# Substitutions in a minibinder against a Nicotiana UBN2 domain-containing protein

The target is a UBN2 domain-containing protein from Nicotiana.

Target sequence: MTVVQVNNKARNLLYNAISGEEYEKISSCNTTKEMWDKLEVTYEGTNKVKETHINMLVHDYELFQMKEGESIEEMFARFNKIISDLKAFGKPYSSGDQVRKVLRSLPTTWQTKVVTLESQDLNKLSYDELRGELIAFEKTHFKKTNQEEIAKENGT

Starting binder sequence: SSSEELSESEEELKIKLINRITSVIAETKEIIKRAEANGPRGAKIKRDAEKRLKVLEELLKLA

The two are predicted to dock like this:
């Protein structure tokens, strides 16, 4: 068994650079053939490393939840990193998928806002609009917290 | 004409090889960058990709 036979997707991506007829012409030039063969083996190893990374990122996406004490901006920064990495490896998620995942990742203290947003047409709610909606809601809650902190400092 | 065609075909295939090696290098560097950003969880992935990058860079020097 060869690495090429085990990983047809990686082989197809590599060989899209040249035709089978062009590869056969390489056989008449031993140095060029040796370099293509070495590239093929190395690319198969690179592709397996990439697949391992994708699997780790998919796992992170599936288990993603807002952390206790985390701000909306902090949560989005963590989520955006996962999404950006997955997109870079050819596994993009649509804006709608991202919106639905974020809503499912919010704790129960956000349930009132989640229900309100879900009553809308989520296909019309962009990822950026969702971020803005959650930040605005958080500011109302944070404003109450700030008033408590200010009153504590001022003795009022 | 047939001698010229062989020389052009050989040169064309070498150019394609260089372009493909360069493309795979870029892909491998992206894996390293993103694995590094994942801290300890990405350490093995980064190390394995760095080994592949070293081979690719040596191959490019030979092309």
């Amino acid at each position: 068994m060869t690495v090429v036979q085990v990983n047809n997707k990686a082989r197809n991506l590599l060989y899209n650079a040249i035709s089978g007829e062009e590869y056969e012409k390489i056989s008449s030039c031993n140095t060029t053939k040796e370099m293509w063969d070495k590239l093929e083996v190395t690319y198969e190893g690179t592709n397996k490393v990439k697949e391992t990374h994708i699997n780790m990122l998919v796992h992170d996406y599936e288990l993603f939840q807002m952390k206790e004490g985390e701000s909306i901006e902090e949560m989005f920064a963590r989520f955006n990193k996962i999404i950006s990495d997955l997109k870079a490896f050819g596994k993009p998620y649509s804006s709608g998928d991202q919106v639905r995942k974020v809503l499912r990742s919010l704790p129960t203290t956000w349930q009132t806002k989640v229900v309100t947003l879900e009553s809308q047409d989520l296909n019309k709610l962009s990822y950026d609009e969702l971020r803005g909606e959650l930040i605005a809601f958080e500011k109302t809650h944070f404003k109450k917290t700030n008033q408590e902190e200010i009153a504590k400092e001022n003795g009022t | 004409s047939s001698s010229e065609e062989l020389s052009e075909s050989e040169e064309e295939l070498k150019i394609k090889l260089i372009n493909r090696i360069t493309s795979v290098i870029a892909e491998t560097k992206e894996i390293i960058k993103r694995a590094e950003a994942n801290g300890p969880r990405g350490a093995k992935i980064k190390r394995d990709a760095e080994k592949r990058l070293k081979v690719l860079e040596e191959l490019l020097k030979l092309a």

Every structure and binding outcome here is a prediction, with no experimental measurement behind it.

## Asparagine at position 45

Is asparagine in place of the binder's Ile45 an upgrade? No, it is predicted to be a large downgrade from the template, meaning the best design so far. Ile45, in the binder's second helix, packs against the target's Thr52 and His53, whereas the mutant cannot be placed reliably on the target. In these surroundings, a polar amide may be a poor replacement for that hydrophobic contact.

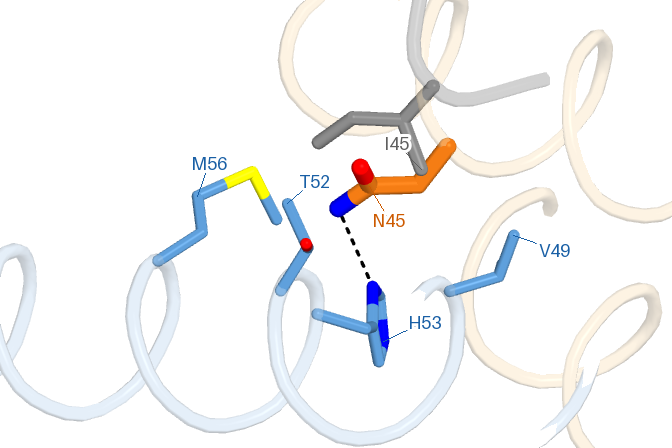
Asparagine in place of Ile45 near the target's Val49, Thr52, His53 and Met56, with the old side chain gray, the new one orange and target residues blue. Throughout, dashed lines are the polar contacts of just the one model drawn; the text goes by what most predictions agree on, which may be fewer bonds.

## Lysine at position 37

What's the verdict on lysine in place of Ala37? Unfavourable, with weaker predicted binding. This first-helix alanine just grazes the target's Lys81, and the mutant's placement is uncertain. Bringing one long, positive side chain up to another plausibly causes repulsion or crowding.

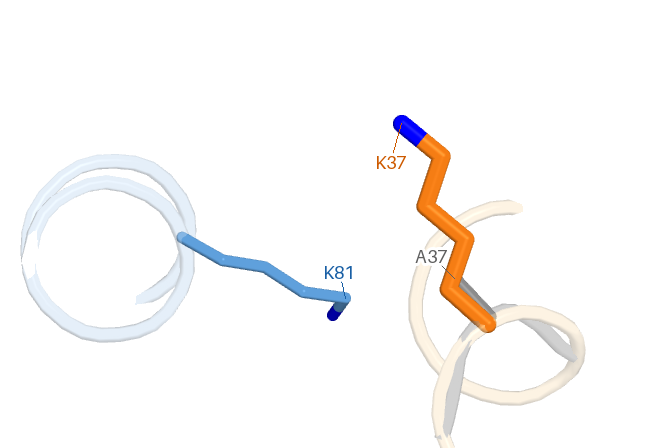
Lysine in place of Ala37, with the target's Lys81.

## Serine at position 37

Does serine in place of Ala37 favour binding or disfavour it? Favours it, by prediction. The glancing contact with the target's Lys81 becomes a hydrogen bond. Serine probably suits the spot because it stays small and uncharged while offering an oxygen to the lysine's amino group. Ser37 joins the template.

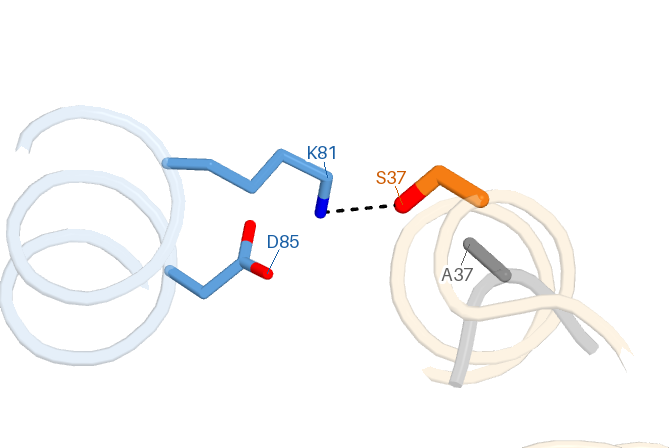
Serine in place of Ala37, with the target's Lys81 and Asp85.

## Glutamate at position 16

Is glutamate in place of Lys16 an upgrade? No, more of a sidegrade in the prediction. In the template, this first-helix lysine only brushes the target's Trp36, while glutamate packs against it. Charge seems to matter little here, and the template keeps its lysine.

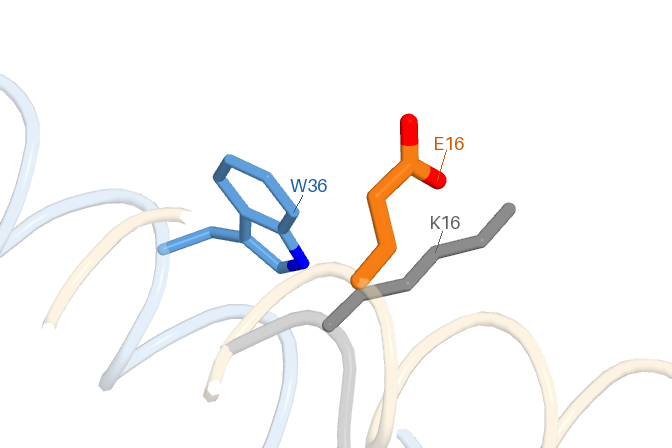
Glutamate in place of Lys16, with the target's Trp36.

## Tyrosine at position 38

What's the verdict on tyrosine in place of Asn38? Favourable: predicted binding improves. Late in the first helix, asparagine hydrogen-bonds to the target's His53 and rests on Met56. Tyrosine gives up that bond but lies against the target's Met56, Leu57 and Lys81 and hydrogen-bonds to Asp85. Its ring likely covers more nonpolar surface while its hydroxyl reaches a polar partner. Tyr38 is carried forward.

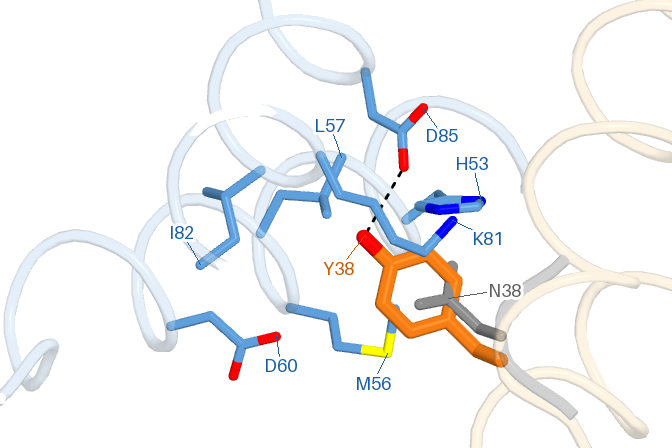
Tyrosine in place of Asn38, with target residues including His53, Met56, Leu57, Lys81 and Asp85.

## Glutamate at position 3

Does glutamate in place of Ser3 favour binding or disfavour it? Neither, the prediction suggests. This position near the binder's N-terminus has no lasting contact with the target in either form, so the added charge presumably faces solvent. Ser3 stays.

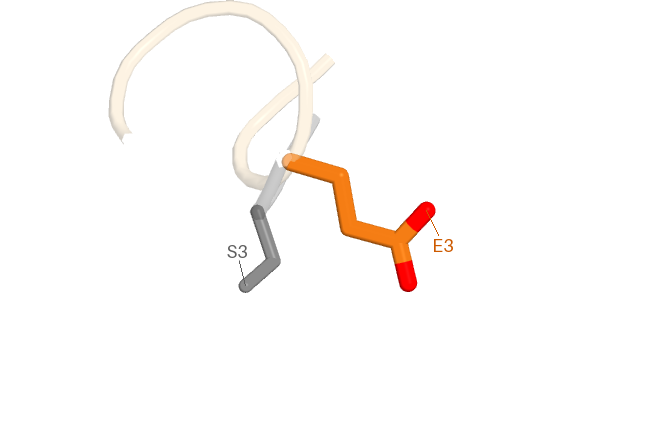
Glutamate in place of Ser3, with no target residue near enough to draw.

## Arginine at 14, glutamate at 16 and valine at 63

Is it an upgrade to combine arginine in place of Lys14, glutamate in place of Lys16 and valine in place of Ala63? No, a large predicted downgrade. First-helix position 14 loses a faint contact with the target's Thr32, while position 16 and the C-terminal position 63 still graze the target's Trp36 and Met35, respectively. The binder shifts, and its Arg34 gains contact with the target's Ala88. These small differences neither explain the loss nor single out a substitution.

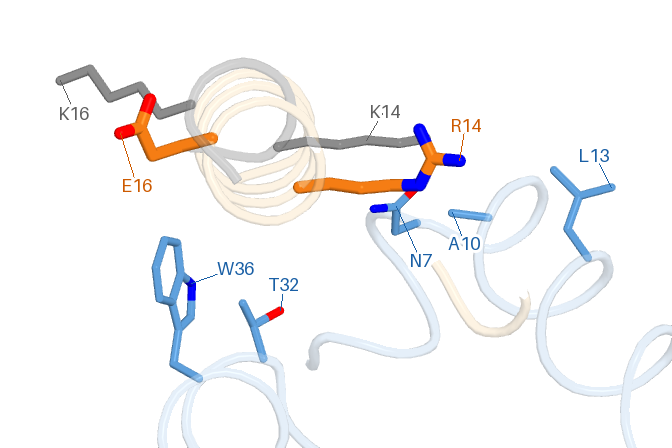
Glutamate in place of Lys16 and arginine in place of Lys14, with target residues including Thr32 and Trp36.

## Glycine at 30, threonine at 51 and arginine at 59

What's the verdict on glycine in place of Glu30, threonine in place of Lys51 and arginine in place of Leu59? Unfavourable, with much weaker predicted binding and no dependable arrangement of the complex. In the template, Glu30 skims the target's Ala88 and Phe89, Lys51 has no steady partner, and Leu59 packs on the target's Lys38 and Leu39. Glycine could loosen the first helix, threonine could weaken the second, and arginine puts a positive charge beside a target lysine. Any of them might contribute.

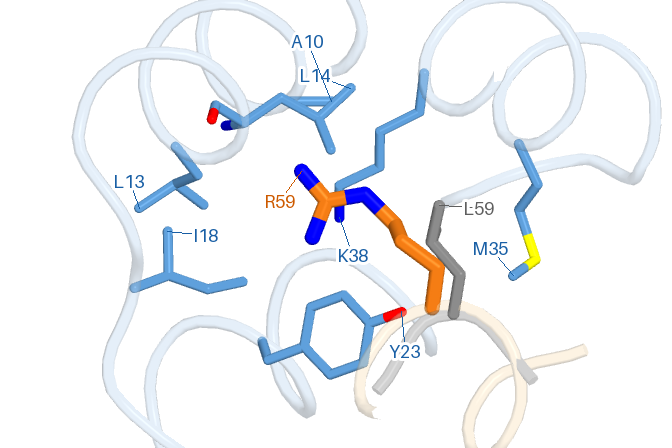
Arginine in place of Leu59, with target residues including Met35 and Lys38.

## Arginine at position 14

Does arginine in place of Lys14, on its own, favour binding or disfavour it? Neither, it seems: predicted binding holds level, and the template stands. The charge is preserved, and only the faint contact with the target's Thr32 goes. Since glutamate at 16 is also neutral on an earlier template, suspicion for their triple mutant falls on Val63 or on the combination.

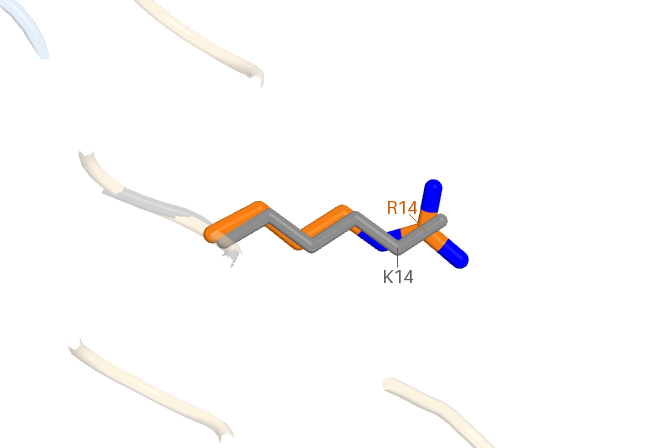
Arginine in place of Lys14, with no target residue within drawing range.

## Proline at position 58

Is proline in place of Glu58 an upgrade? No, a predicted downgrade. Neither residue holds a contact with the target, but proline cannot donate the backbone hydrogen bond that the second helix needs. Distortion there may explain effects farther away: the binder's Arg20 leaves the target's Trp36, while its Val24 meets the target's Thr46.

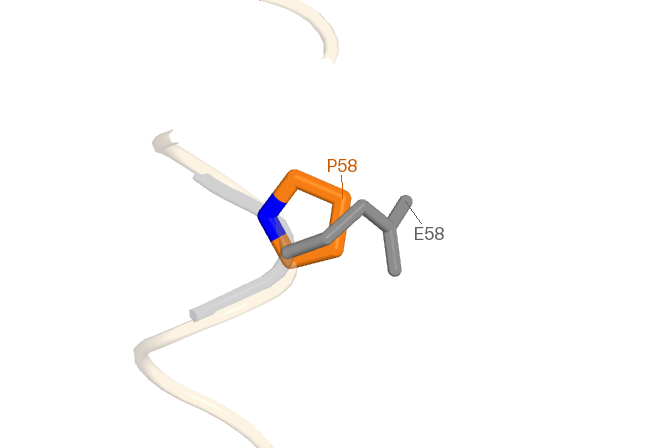
Proline in place of Glu58, with no target residue close enough to appear.

## Tryptophan at position 30

What's the verdict on tryptophan in place of Glu30? Unfavourable, with binding expected to weaken. The ring packs on the target's Ala88 and Phe89, which glutamate hardly reaches. However, the binder's Arg34 loses the target's Phe89, and its Asp48 loses the target's Val49. The bulky ring may be displacing useful contacts as it makes its own.

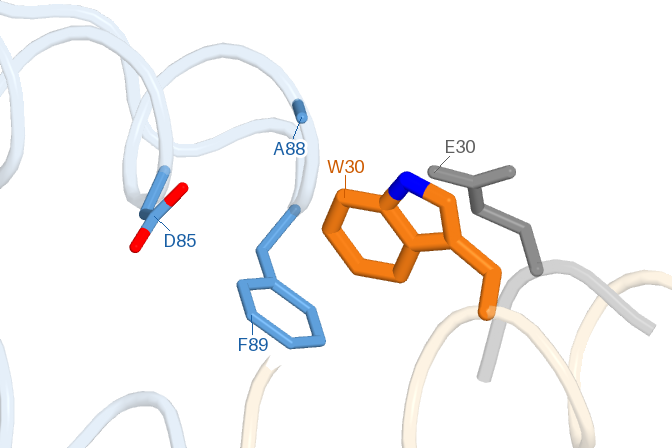
Tryptophan in place of Glu30, with the target's Asp85, Ala88 and Phe89.

## Glutamine at position 41

Does glutamine in place of Arg41 favour binding or disfavour it? Strongly disfavours it, by prediction. From the loop between the helices, Arg41 lies on the target's Met56 and forms a salt bridge with Asp60. Glutamine is shorter and uncharged, and the mutant finds no convincing position on the target, suggesting that the bridge anchors this end.

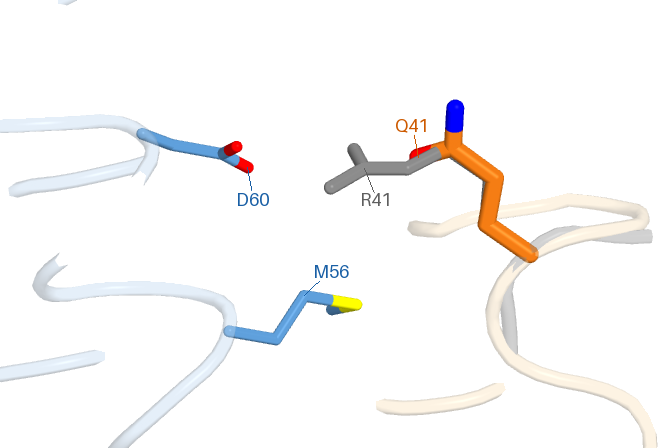
Glutamine in place of Arg41, with the target's Met56 and Asp60.

## Valine at position 45

Is valine in place of Ile45 an upgrade? No, a steep predicted downgrade. Valine still packs on the target's Thr52 and His53. Elsewhere, the binder's Tyr38 gains the target's His53 and its Arg20 loses the target's Trp36. The contacts hardly account for so large a drop, but simply staying hydrophobic appears insufficient on this template.

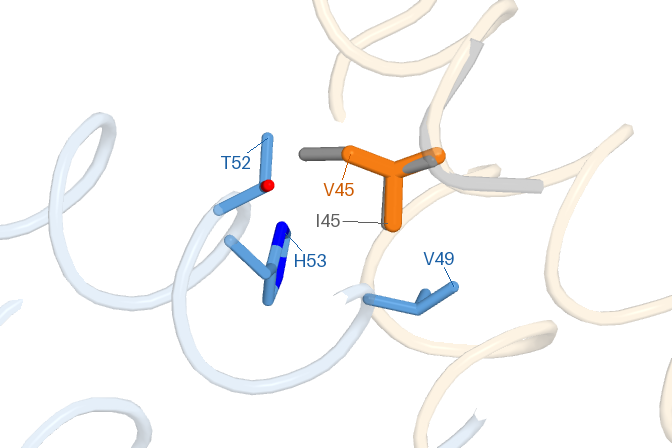
Valine in place of Ile45, with the target's Val49, Thr52 and His53.

## Tryptophan at position 63

What's the verdict on tryptophan in place of Ala63? Unfavourable, with far weaker predicted binding. The terminal alanine lightly touches the target's Met35, and with tryptophan the binding geometry becomes uncertain. There may be little room for bulk here, which would also fit the triple mutant containing Val63.

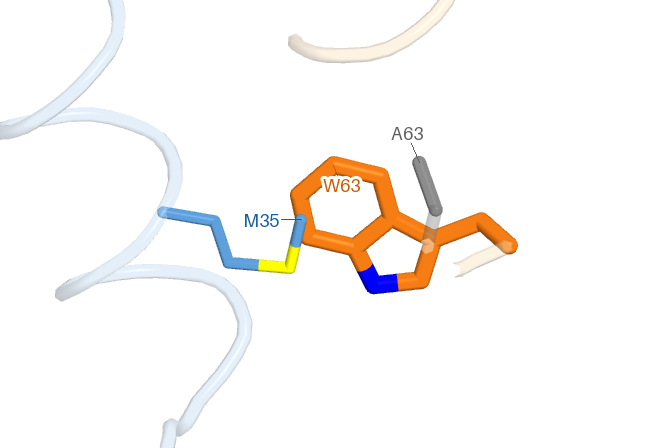
Tryptophan in place of Ala63, with the target's Met35.

## Tryptophan at position 16

Does tryptophan in place of Lys16 favour binding or disfavour it? Disfavours it, according to the prediction. The ring packs on the target's Ile18 and Trp36, where lysine only grazes Trp36, so the contacts leave the loss unexplained. Given glutamate's neutral result, this position may prefer a flexible polar side chain of either charge.

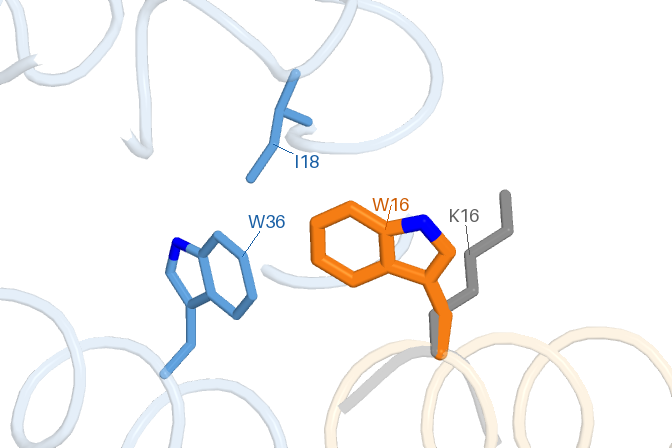
Tryptophan in place of Lys16, with the target's Ile18 and Trp36.

## Tyrosine at position 34

Is tyrosine in place of Arg34 an upgrade? No, a computed downgrade. This first-helix arginine packs on the target's Asp85 and Phe89 and forms a salt bridge with Asp85. Tyrosine keeps the packing and adds the target's His53 and Ala88, while the binder's Tyr38 also reaches that histidine. The broader contact apparently cannot repay the lost charge pair.

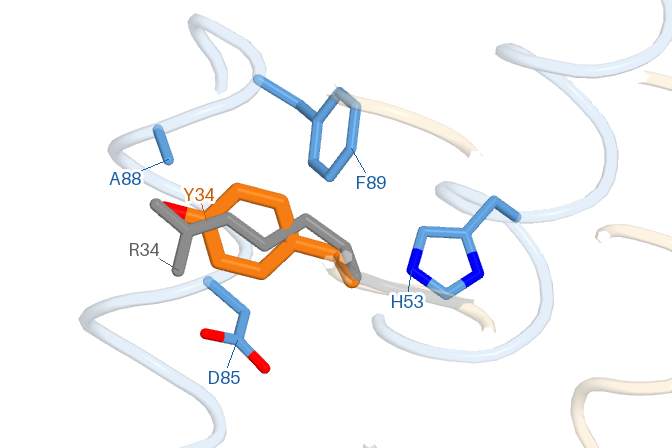
Tyrosine in place of Arg34, with the target's His53, Asp85, Ala88 and Phe89.

## Histidine at position 17

What's the verdict on histidine in place of Leu17? Unfavourable, with weaker modelled binding. Leucine, in the first helix, packs on the target's Met35 and Trp36, and histidine keeps only Trp36. The binder shifts: its Arg20 trades the target's Trp36 and Leu39 for a salt bridge with Glu40, its Ile21 moves from the target's Leu39 to Tyr43, and its Val24 meets the target's Thr46. A polar ring probably fits this hydrophobic patch poorly.

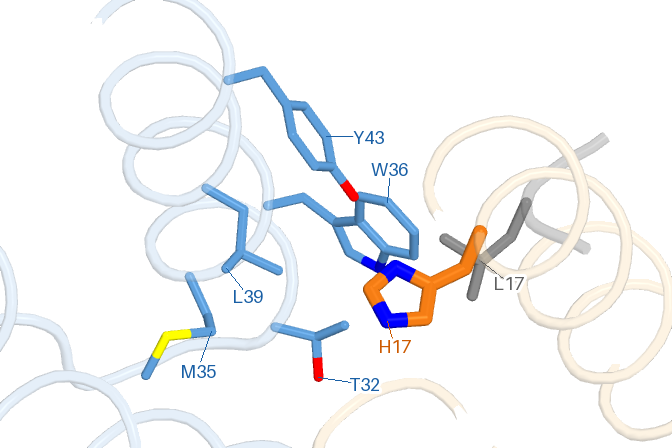
Histidine in place of Leu17, with target residues including Met35, Trp36, Leu39 and Tyr43.

## Threonine at position 41

Does threonine in place of Arg41 favour binding or disfavour it? Disfavours it sharply in the prediction, which yields no trustworthy complex. Like glutamine, threonine lacks the charge to pair with the target's Asp60, and it offers less length to lie along Met56. Both results suggest a need for arginine's reach and charge.

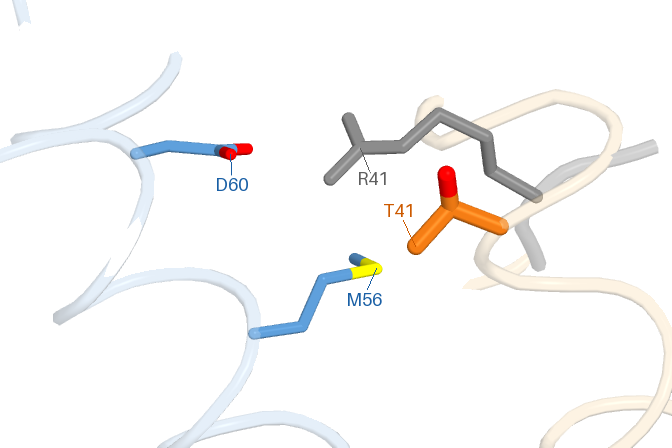
Threonine in place of Arg41, with the target's Met56 and Asp60.

## Alanine at 42, asparagine at 45 and isoleucine at 52

Is it an upgrade to combine alanine in place of Gly42, asparagine in place of Ile45 and isoleucine in place of Arg52? Yes, a predicted upgrade, and all three enter the template. In the loop, Ala42 brushes the target's His53 and Met56, where glycine has no steady contact. Asn45 packs on the target's Val49 and Thr52 instead of Thr52 and His53. In the second helix, Ile52 rests on the target's Gly45, as arginine does.

Elsewhere, the binder's Glu27 packs against and hydrogen-bonds to the target's Tyr43, and its Thr28 hydrogen-bonds to the target's Thr46. Its Tyr38 gives up the target's Lys81 and Asp85, and its Arg41 leaves the target's Met56. Asn45 alone is strongly unfavourable on the starting design, so its effect seems to depend on its surroundings. A firmer loop or a slightly reseated helix might help, but no single substitution can take the credit.

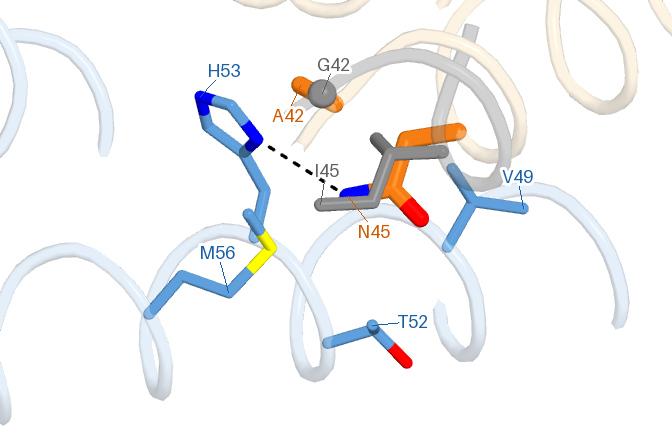
Asparagine in place of Ile45 and alanine in place of Gly42, with the target's Val49, Thr52, His53 and Met56.

## The resulting design

The best design overall carries Ser37, Tyr38, Ala42, Asn45 and Ile52. It is predicted to bind far better than the starting design, with a confidently modelled interface.

Final binder sequence: SSSEELSESEEELKIKLINRITSVIAETKEIIKRAESYGPRAAKNKRDAEKILKVLEELLKLA

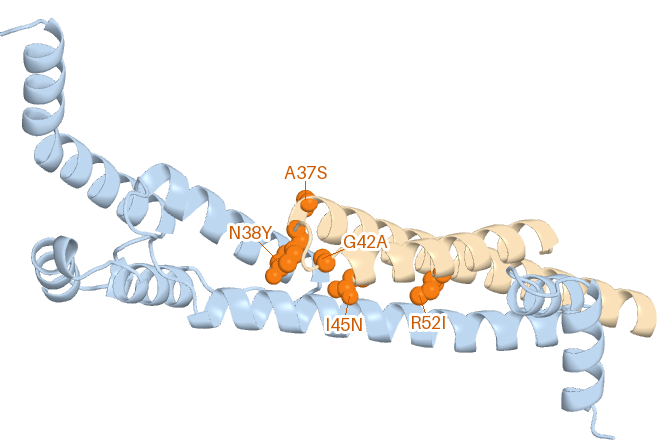
The whole final complex, with the target pale blue, the binder pale orange and side chains that differ from the start as orange spheres.

## What this target wants from a binder

The predictions favour hydrophobic side chains over the target's Met35, Trp36 and Leu39, a patch covered by the binder's Leu17, Ile21, Val24, Leu59 and Leu62, along with the stalk of Arg20. In the middle, the binder's Val55 and Leu56 cover the target's Thr42, its Ile31 meets the target's Thr46, Lys50 and Phe89, and its Glu27 and Thr28 supply hydrogen bonds. Most of these positions are not varied individually, so their roles rest on the modelled structure.

Near the loop, the predictions favour arginines at binder positions 34 and 41, paired with the target's Asp85 and Asp60. They also favour a small hydrogen-bonding residue at 37, facing the target's Lys81, and tyrosine at 38, which ends up against the target's His53, Met56 and Leu57 and hydrogen-bonded to Asp60. Binder position 45 does well as isoleucine, or as asparagine in the company of Ala42 and Ile52.

The predictions argue against removing either of those arginines, and against lysine at 37, histidine at 17, valine at 45, proline at 58 and tryptophan at 16, 30 or 63. On this target, extra contact tends to disappoint when it costs a salt bridge or unsettles existing packing.